Substitutions in a minibinder against an archaeal luciferase-like domain-containing protein

Target, the luciferase-like domain-containing protein: MKFIVSRGNGYSEWESVKGEAEEADKRGFWGYLISDHYMTPGGHAASSTLDAWTALTYLACRTQSIHLGTLVTPIPFRPPGLLAKVVSTLDLISSGRSLLGVGAGWSKPEFDGYSEWSSAKMRVDMTDEGVQLILRLWQDNTVNFEGRFYKASGAVLEPKPVQKPRPPLLFGGEGPRMLRMAGKYADICHIPDWTKPSPWKAREKVLREARRHRRERKLSFAGGSSRPLAPRYERGQQGKKVEEASEQGCEFFIVSFPGPQKESLGWLRDFAKNIIPSFVT

Starting binder: SNDEELIEIYQGRIELLKVAREIAKALYKAYNALATFIKKLEDAAGGLYQEELSAAKHAAWMKVSKYDYAIFDIEDEIDDLRDRIKELQ

Predicted structure:
């Protein structure tokens, strides 16, 4: 089983993010994923949030083996071609460690501030089309694309990503359309432990869609959650959740270590020392 | 006969989903209005109660998103059921 640390990004948390990512890398975590936000959804003027992709590029220079990406990037936030370029550039800088977490977005204040708000249906449609354009740009020498939402005329994205055939796509979502998209495109599908009616039924739906598309790429599942199970880390509780995810066939487990940097680093080290060794194959 | 029974089941489910959709639309509208109202309170308060108002606004926008997606998911299921009925006819 491979382990992923999840962390929110914010100006006041930047020193915690740097230290946590470096420690996760040293302790053999497979991935370090941050949220992609332009502002807090509450919109408080005194609050701050760093650009996720810029922060990840810095972390790439400070780490050696860990994958770096988002959990998740709303595709409609920015032009998909720009995003494809940003991810390809991070992939080069990191020597093949970038990961793109895909979502459709939910925060109206962020869209009003930086983009354009639309219905969930439209944002999900834009996400599907945007992913198609991104995949074309990573694969094809020259791209001409005429979509409902996005156009590209004579687009060349070079260098191509280092990872072959491409950087991993991670999907996280609960709705039927996002689960179908995960079946179509995802390398990693995260279905949180708290998913209703159950994570198992959602995984079955994703697998059914993957079979319909007859895809060649392996589809893996991530258990755990980007949300902490409790305000404080408890080894027994976390170990039980990892065991359950392992028994369900998850190859990845997402964990978050909330709290002040000193406490969160201690919890990360405890998890790496006392839980990870029982699930290494 | 099995097809006729399935069609009636699917039609009944569509009608229930239409009711659920209207409820979700009403909640979407209510939470959108609540979030807008909290923003007006925040502007009028001139920095007073900033933390409380920001948290309430965030919670309201999360609910707006929840029902935005609920409406979409319900409409998608209705369309799927209509397609299944068409295939049986």
């Amino acid at each position: 089983m491979k382990f992923i640390v999840s962390r929110g990004n914010g100006y006041s948390e930047w020193e915690s993010v740097k230290g946590e990512a470096e420690e996760a890398d040293k302790r053999g975590f497979w991935g370090y994923l941050i949220s992609d936000h332009y502002m807090t959804p509450g919109g408080h003027a005194a609050s701050s949030t760093l650009d996720a992709w810029t922060a990840l590029t810095y972390l790439a220079c400070r780490t050696q083996s860990i994958h770096l990406g988002t959990l998740v990037t709303p595709i409609p936030f920015r032009p998909p071609g720009l995003l494809a370029k940003v991810v390809s550039t991070l992939d080069l800088i990191s020597s093949g460690r970038s990961l793109l977490g895909v979502g459709a977005g939910w925060s109206k204040p962020e869209f009003d501030g930086y983009s354009e708000w639309s219905s969930a249906k439209m944002r999900v449609d834009m996400t599907d089309e945007g992913v198609q354009l991104i995949l074309r740009l990573w694969q094809d020498n020259t791209v001409n694309f005429e979509g409902r939402f996005y156009k590209a005329s004579g687009a060349v994205l070079e260098p191509k990503p280092v990872q072959k055939p491409r950087p991993p796509l991670l999907f996280g979502g609960e709705g039927p359309r996002m689960l179908r998209m995960a079946g179509k495109y995802a390398d990693i599908c995260h279905i949180p432990d708290w998913t209703k009616p159950s994570p198992w039924k959602a995984r079955e739906k994703v697998l059914r869609e993957a079979r319909r598309h007859r895809r060649e790429r392996k589809l893996s599942f991530a258990g755990g959650s980007s949300r902490p199970l409790a305000p404080r880390y408890e080894r027994g509780q976390q170990g039980k959740k990892v065991e359950e995810a392992s028994e369900q066939g998850c190859e990845f487990f997402i964990v978050s270590f909330p709290g002040p940097q000193k406490e969160s680093l201690g919890w990360l080290r405890d998890f790496a020392k006392n839980i990870i060794p029982s699930f290494v194959t | 006969s099995n097809d006729e029974e399935l069609i009636e089941i699917y039609q009944g489910r569509i009608e229930l989903l239409k009711v659920a959709r209207e409820i979700a639309k009403a909640l979407y509208k209510a939470y959108n209005a609540l979030a807008t109202f909290i923003k007006k309170l925040e502007d009028a308060a001139g920095g007073l109660y900033q933390e409380e108002l920001s948290a309430a606004k965030h919670a309201a926008w999360m609910k707006v998103s929840k029902y935005d997606y609920a409406i979409f998911d319900i409409e998608d299921e209705i369309d799927d059921l209509r397609d299944r009925i068409k295939e049986l006819q």

All structures and outcomes here were predicted by computer and judged at the interface, not measured.

1. The first trial made Ser54Leu/Tyr69Ile in the binder's second helix. Ser54 had rested against the target's His44, while Tyr69 hydrogen-bonded to the target's Gly105 backbone and touched its Ala120. With these substitutions, predicted affinity was lower, so the starting design remained the reference, the best sequence so far. The variant could not be placed reliably on the target. Isoleucine lacks tyrosine's reach and hydroxyl, and leucine is bulkier than serine, so either could have been responsible.

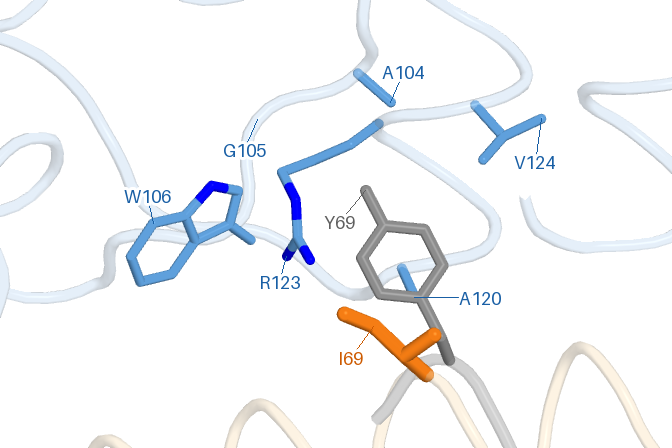
Tyr69Ile near the target's Gly105, Trp106 and Ala120, with the old side chain in gray, the new one in orange and target residues in blue. Dashes in these pictures mark polar contacts in a single prediction; the description keeps to bonds found in a majority of the models.

2. Trp61Tyr/Asp76Gln altered a ring lying against the target's Lys108 and Pro109 and an acid forming a salt bridge with its Arg180. The binder's modelled hold was about the same, and the reference stayed. Tyr61 kept tryptophan's partners, but Gln76 only grazed Arg180, and binder Ser65 lost its hydrogen bond to the target's Trp106 backbone. Apparently neither tryptophan nor that salt bridge was indispensable.

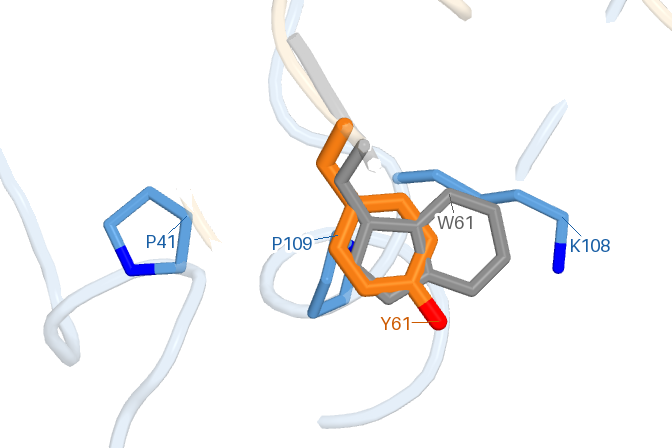
Trp61Tyr beside the target's Pro41, Lys108 and Pro109.

3. Lys57Arg/Ser65Thr changed two residues that hydrogen-bonded to the target's backbone, Lys57 at Gly42 and Ser65 at Trp106, which it also lay against. The variant showed reduced predicted binding and was dropped. No dependable complex emerged. Both substitutions look conservative, but threonine's extra methyl may have crowded Trp106, or arginine's broader tip may have fitted the Gly42 loop poorly.

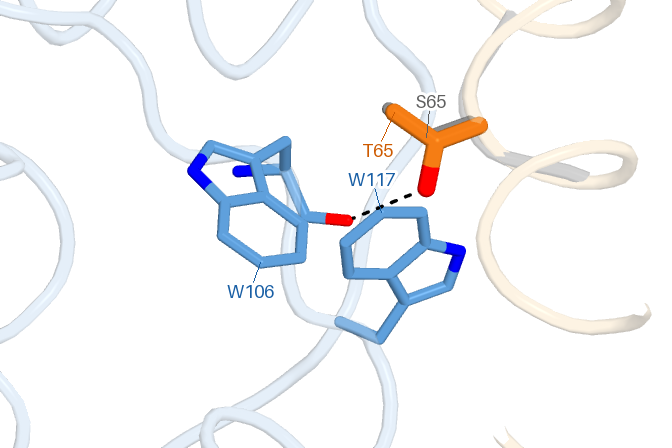
Ser65Thr with the target's Trp106 and Trp117.

4. Trp61Met/Asp76Trp again replaced the binder's partners for Lys108 and Pro109 and for Arg180. The computed result was much poorer binding, and the variant was discarded. Its position on the target was uncertain. Since glutamine had been tolerated at 76, losing the charge seems an insufficient explanation. Tryptophan's bulk there is one suspect and the flexible methionine at 61 another.

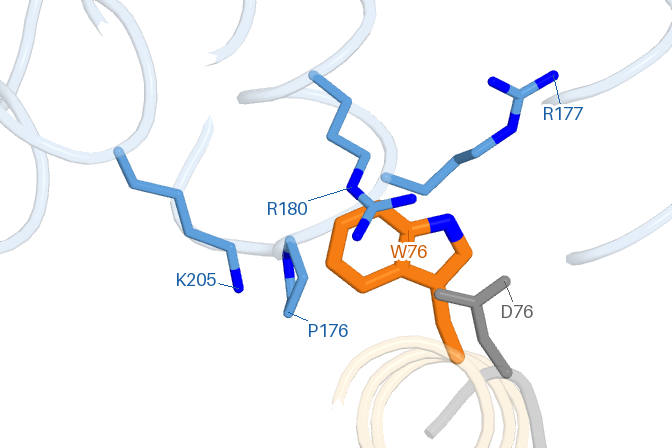
Asp76Trp near the target's Pro176, Arg177 and Arg180.

5. Next came Asp68His/Asp73Pro. Binder Asp68 had touched the target's Ala120, hydrogen-bonded to its backbone and formed a salt bridge with Arg123, while Asp73 sat against the target's Pro176. The complex was predicted to form far less readily, and neither substitution was kept. There was no trustworthy arrangement to inspect, but both are chemically risky: histidine removes the negative charge facing Arg123, and proline within a helix breaks its backbone hydrogen bonding.

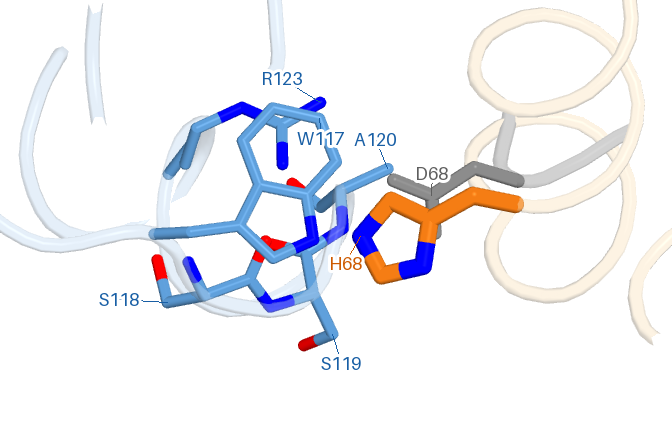
Asp68His, overlaid on the reference's pose, with the target's Ala120 and Arg123.

6. In Thr36Glu/Trp61Asn/Asp76Leu, Thr36 of the binder's first helix had no consistent target contact, Trp61 lay against Lys108 and Pro109, and Asp76 paired with Arg180. Predicted binding went up, and this became the reference. Glu36 also found no steady partner, Asn61 touched only Pro109, and Leu76 leaned on the target's Arg177. Elsewhere, binder Tyr28 and Gln50 gained hydrogen bonds to the target's Trp117 and His44 respectively, and binder Asn32 reached Lys108. A smaller residue at 61 may have let the first helix settle closer, though no single substitution can be credited.

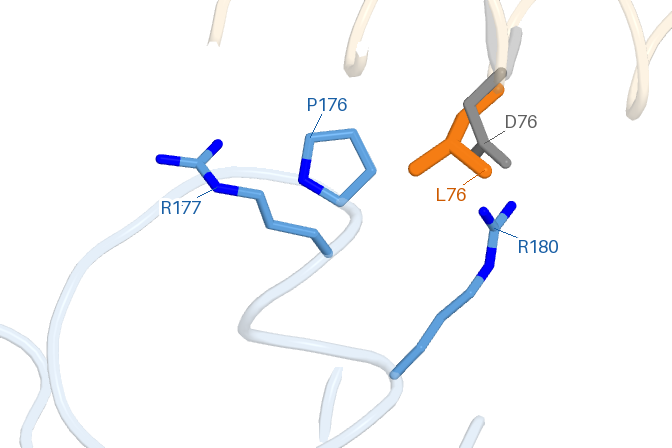
Asp76Leu beside the target's Pro176, Arg177 and Arg180.

7. Ser54Lys/Phe72Gly/Asp73Ser touched both ends of the interface. In the new reference, Ser54 met the target's His44 and hydrogen-bonded to its Gly43 backbone. Phe72 covered the target's Ala120, Lys121, Val124 and Arg177, and Asp73 touched Pro176 and paired with Arg177. With all three substitutions, expected affinity was far lower, so they were rejected. The binding position could not be resolved. Glycine removes the whole side chain and destabilizes helices, serine gives up a salt bridge, and lysine may be too long for position 54.

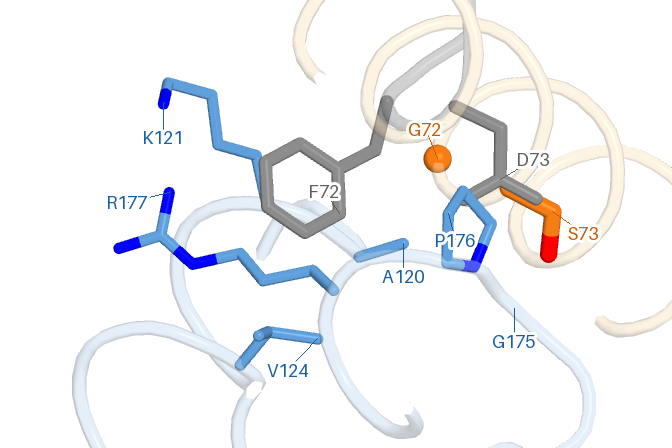
Phe72Gly and Asp73Ser facing the target's Ala120, Lys121, Val124, Pro176 and Arg177.

8. Gln50Arg/Asp80Ser replaced a glutamine that touched and hydrogen-bonded to the target's His44, and an aspartate that formed a salt bridge with its Arg180 in this reference. The modelled hold was much weaker, and the reference stood. No convincing complex was obtained. With leucine already at 76, removing Asp80 may have left Arg180 without an acidic partner, and arginine may have been unable to copy glutamine's hydrogen bond.

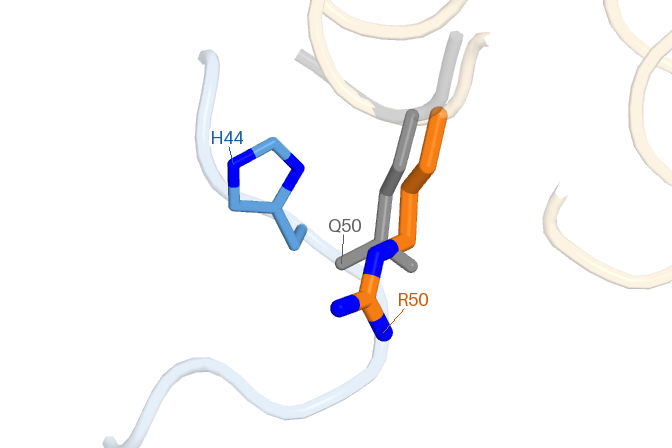
Gln50Arg, overlaid on the reference's pose, next to the target's His44.

9. Tyr28Leu/Asp80Gly removed the tyrosine that hydrogen-bonded to the target's Trp117, along with the same acid facing Arg180. This variant showed sharply reduced binding in the prediction and was set aside. It had no well-defined place on the target. Neither new side chain can make the old polar interaction. Both variants lacking Asp80 fared badly, which suggests it mattered here, although each carried another plausible cause.

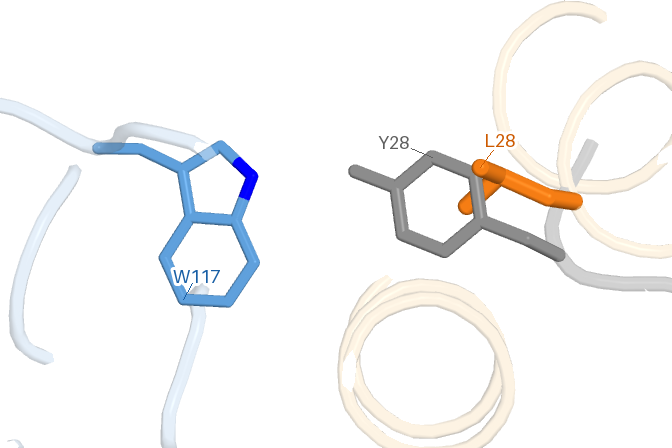
Tyr28Leu next to the target's Trp117.

10. Glu36Tyr/Asp68Glu combined a position without steady target contact and a well-connected one. Asp68 touched the target's Trp117 and Ala120, hydrogen-bonded to the Ala120 backbone and paired with Arg123. The predicted result was far poorer binding, and the pair was not kept. Without a reliable structure, the contacts offered no explanation. Glutamate keeps the charge but adds length, while tyrosine at 36 swaps an acid for a large ring.

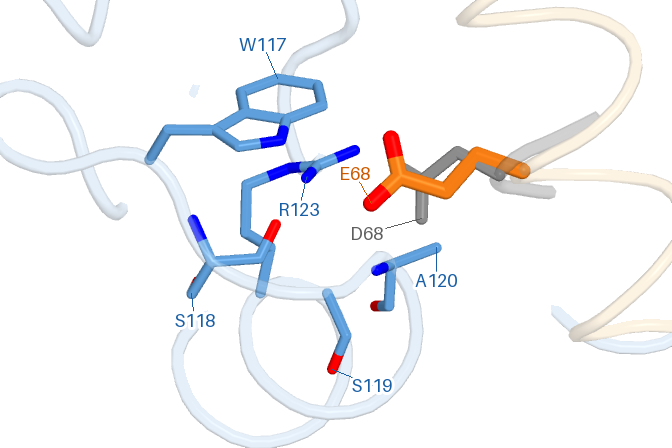
Asp68Glu, overlaid on the reference's pose, with the target's Trp117, Ala120 and Arg123.

11. Asn61Tyr/Asp68Glu paired the same lengthening of the acid at Ala120 and Arg123 with replacement of the asparagine touching the target's Pro109. The complex was expected to form about as readily, so the reference was unchanged. Glu68 kept the backbone hydrogen bond and salt bridge, and Tyr61 reached both Lys108 and Pro109. Binder Tyr69 gained a hydrogen bond to Arg123, and Asp73 gained contacts with the target's Gly175 and the Arg177 backbone. However, the Tyr28, Asn32 and Gln50 interactions gained in trial 6 disappeared, consistent with a ring at 61 shifting how the binder sits. Glutamate could evidently work at 68, so trial 10's loss probably came from Tyr36 or that particular combination.

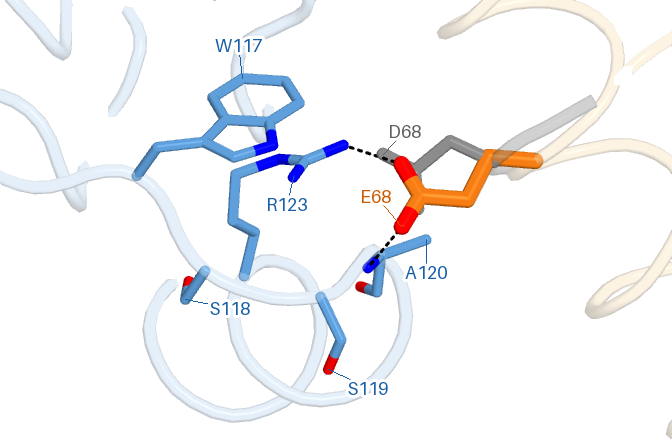
Asp68Glu with the target's Trp117, Ala120 and Arg123.

12. In Glu51Ser/Met62Leu, binder Glu51 had only brushed the target's His44, whereas Met62 lay against its Trp106. Computed binding dropped steeply, and both substitutions were abandoned. The variant could not be positioned with confidence. Branched leucine may fit against the indole less well than flexible methionine, though the loss of Glu51's charge could also have contributed.

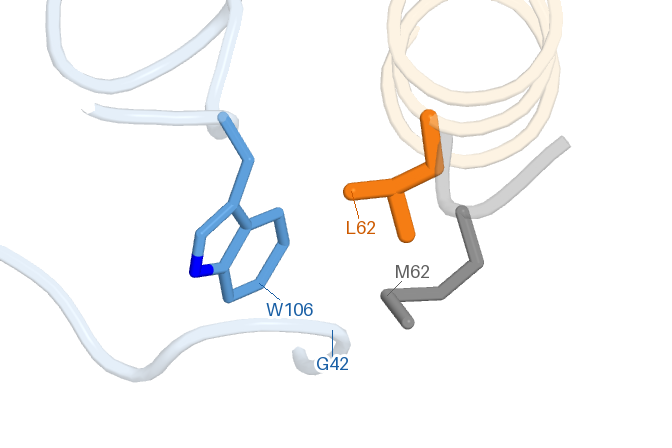
Met62Leu near the target's Gly42 and Trp106.

13. Asn32Asp/Leu76Asp placed acids where Asn32 had touched the target's Lys108 and Leu76 its Arg177. With this pair, predicted affinity was higher, and the variant became the reference. Asp32 added a salt bridge with Lys108, and the restored Asp76 paired with Arg180 while still touching Arg177. Binder Tyr69 lost its contact with Arg177, and Asp73 its salt bridge to it. Better charge matching probably outweighed those losses, which also suggests that leucine at 76 had not been essential to trial 6's gain.

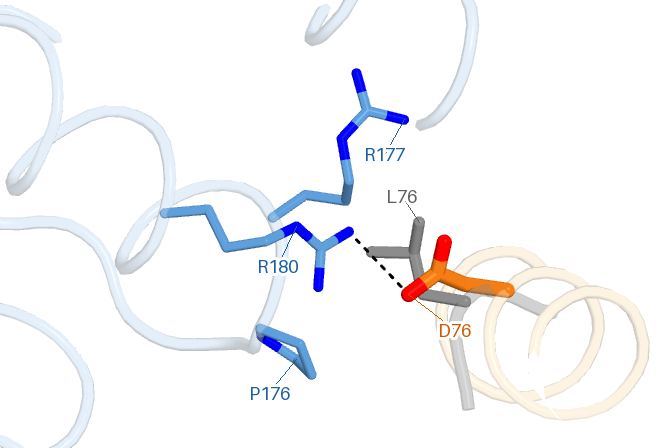
Leu76Asp beside the target's Pro176, Arg177 and Arg180.

14. Glu8Ala/Phe72Asp changed a first-helix residue with no steady target contact and the ring covering the target's Ala120, Lys121, Val124 and Arg177. The modelled hold was stronger, and both substitutions entered the reference. Ala8 likewise had no lasting partner. Asp72 gave up Val124 but still touched Ala120 and Lys121, and it formed a salt bridge with Arg177. Binder Asp68 gained contact with the target's Ser119, while Ser54 lost its contacts with His44. An acid plausibly suits this basic patch better than a ring does, although Phe72Asp was never tested alone.

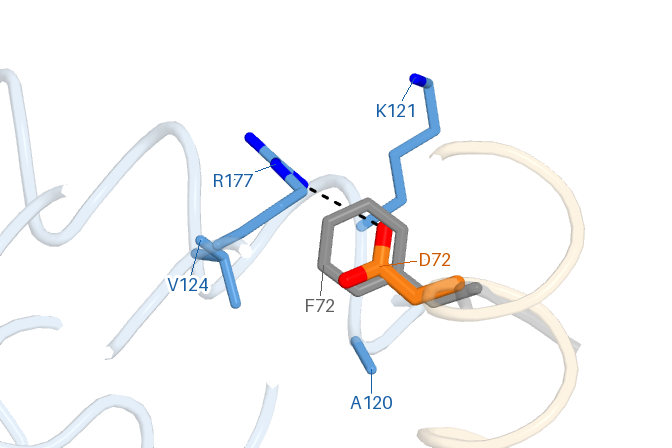
Phe72Asp among the target's Ala120, Lys121, Val124 and Arg177.

The best design came from trial 14. It differed from the start by Glu8Ala/Asn32Asp/Thr36Glu/Trp61Asn/Phe72Asp, and it had a confidently modelled interface and far better predicted binding.

Its sequence: SNDEELIAIYQGRIELLKVAREIAKALYKAYDALAEFIKKLEDAAGGLYQEELSAAKHAANMKVSKYDYAIDDIEDEIDDLRDRIKELQ

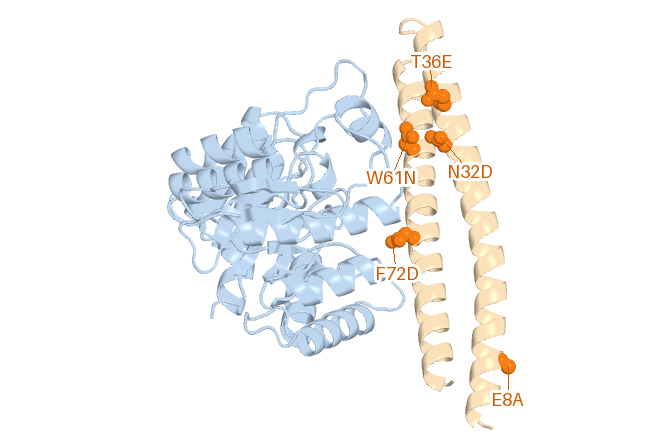
The whole final complex, with the target in pale blue, the binder in pale orange and side chains that differ from the start as orange spheres.

Against this target, the predictions favored acids facing its basic residues: binder Asp32 for Lys108, Asp68 for Arg123, Asp72 for Arg177 and Asp76 for Arg180. Glutamate also served at 68 in one combination. Between the charged sites, the best design set Met62, a small Ser65 and Tyr69 against the target's Trp106, with Tyr69 hydrogen-bonding to the Gly105 backbone. The target's loop from Pro41 to His44 was met by polar side chains at binder positions 50, 51, 54 and 58, with Ser54 and His58 hydrogen-bonding to its backbone. A compact Asn61 went along with hydrogen bonds from Tyr28 to the target's Trp117 and from Gln50 to its His44.

The predictions disfavored variants with proline or glycine in the second helix, larger residues at 54 or 65, leucine at 62, tryptophan at 76 or tyrosine at 36. They also disfavored those lacking Tyr28, Gln50, Tyr69 or the acid at 68, or lacking Asp80 while position 76 was uncharged. Every trial combined substitutions, so these cautions apply more firmly to the combinations than to any one position.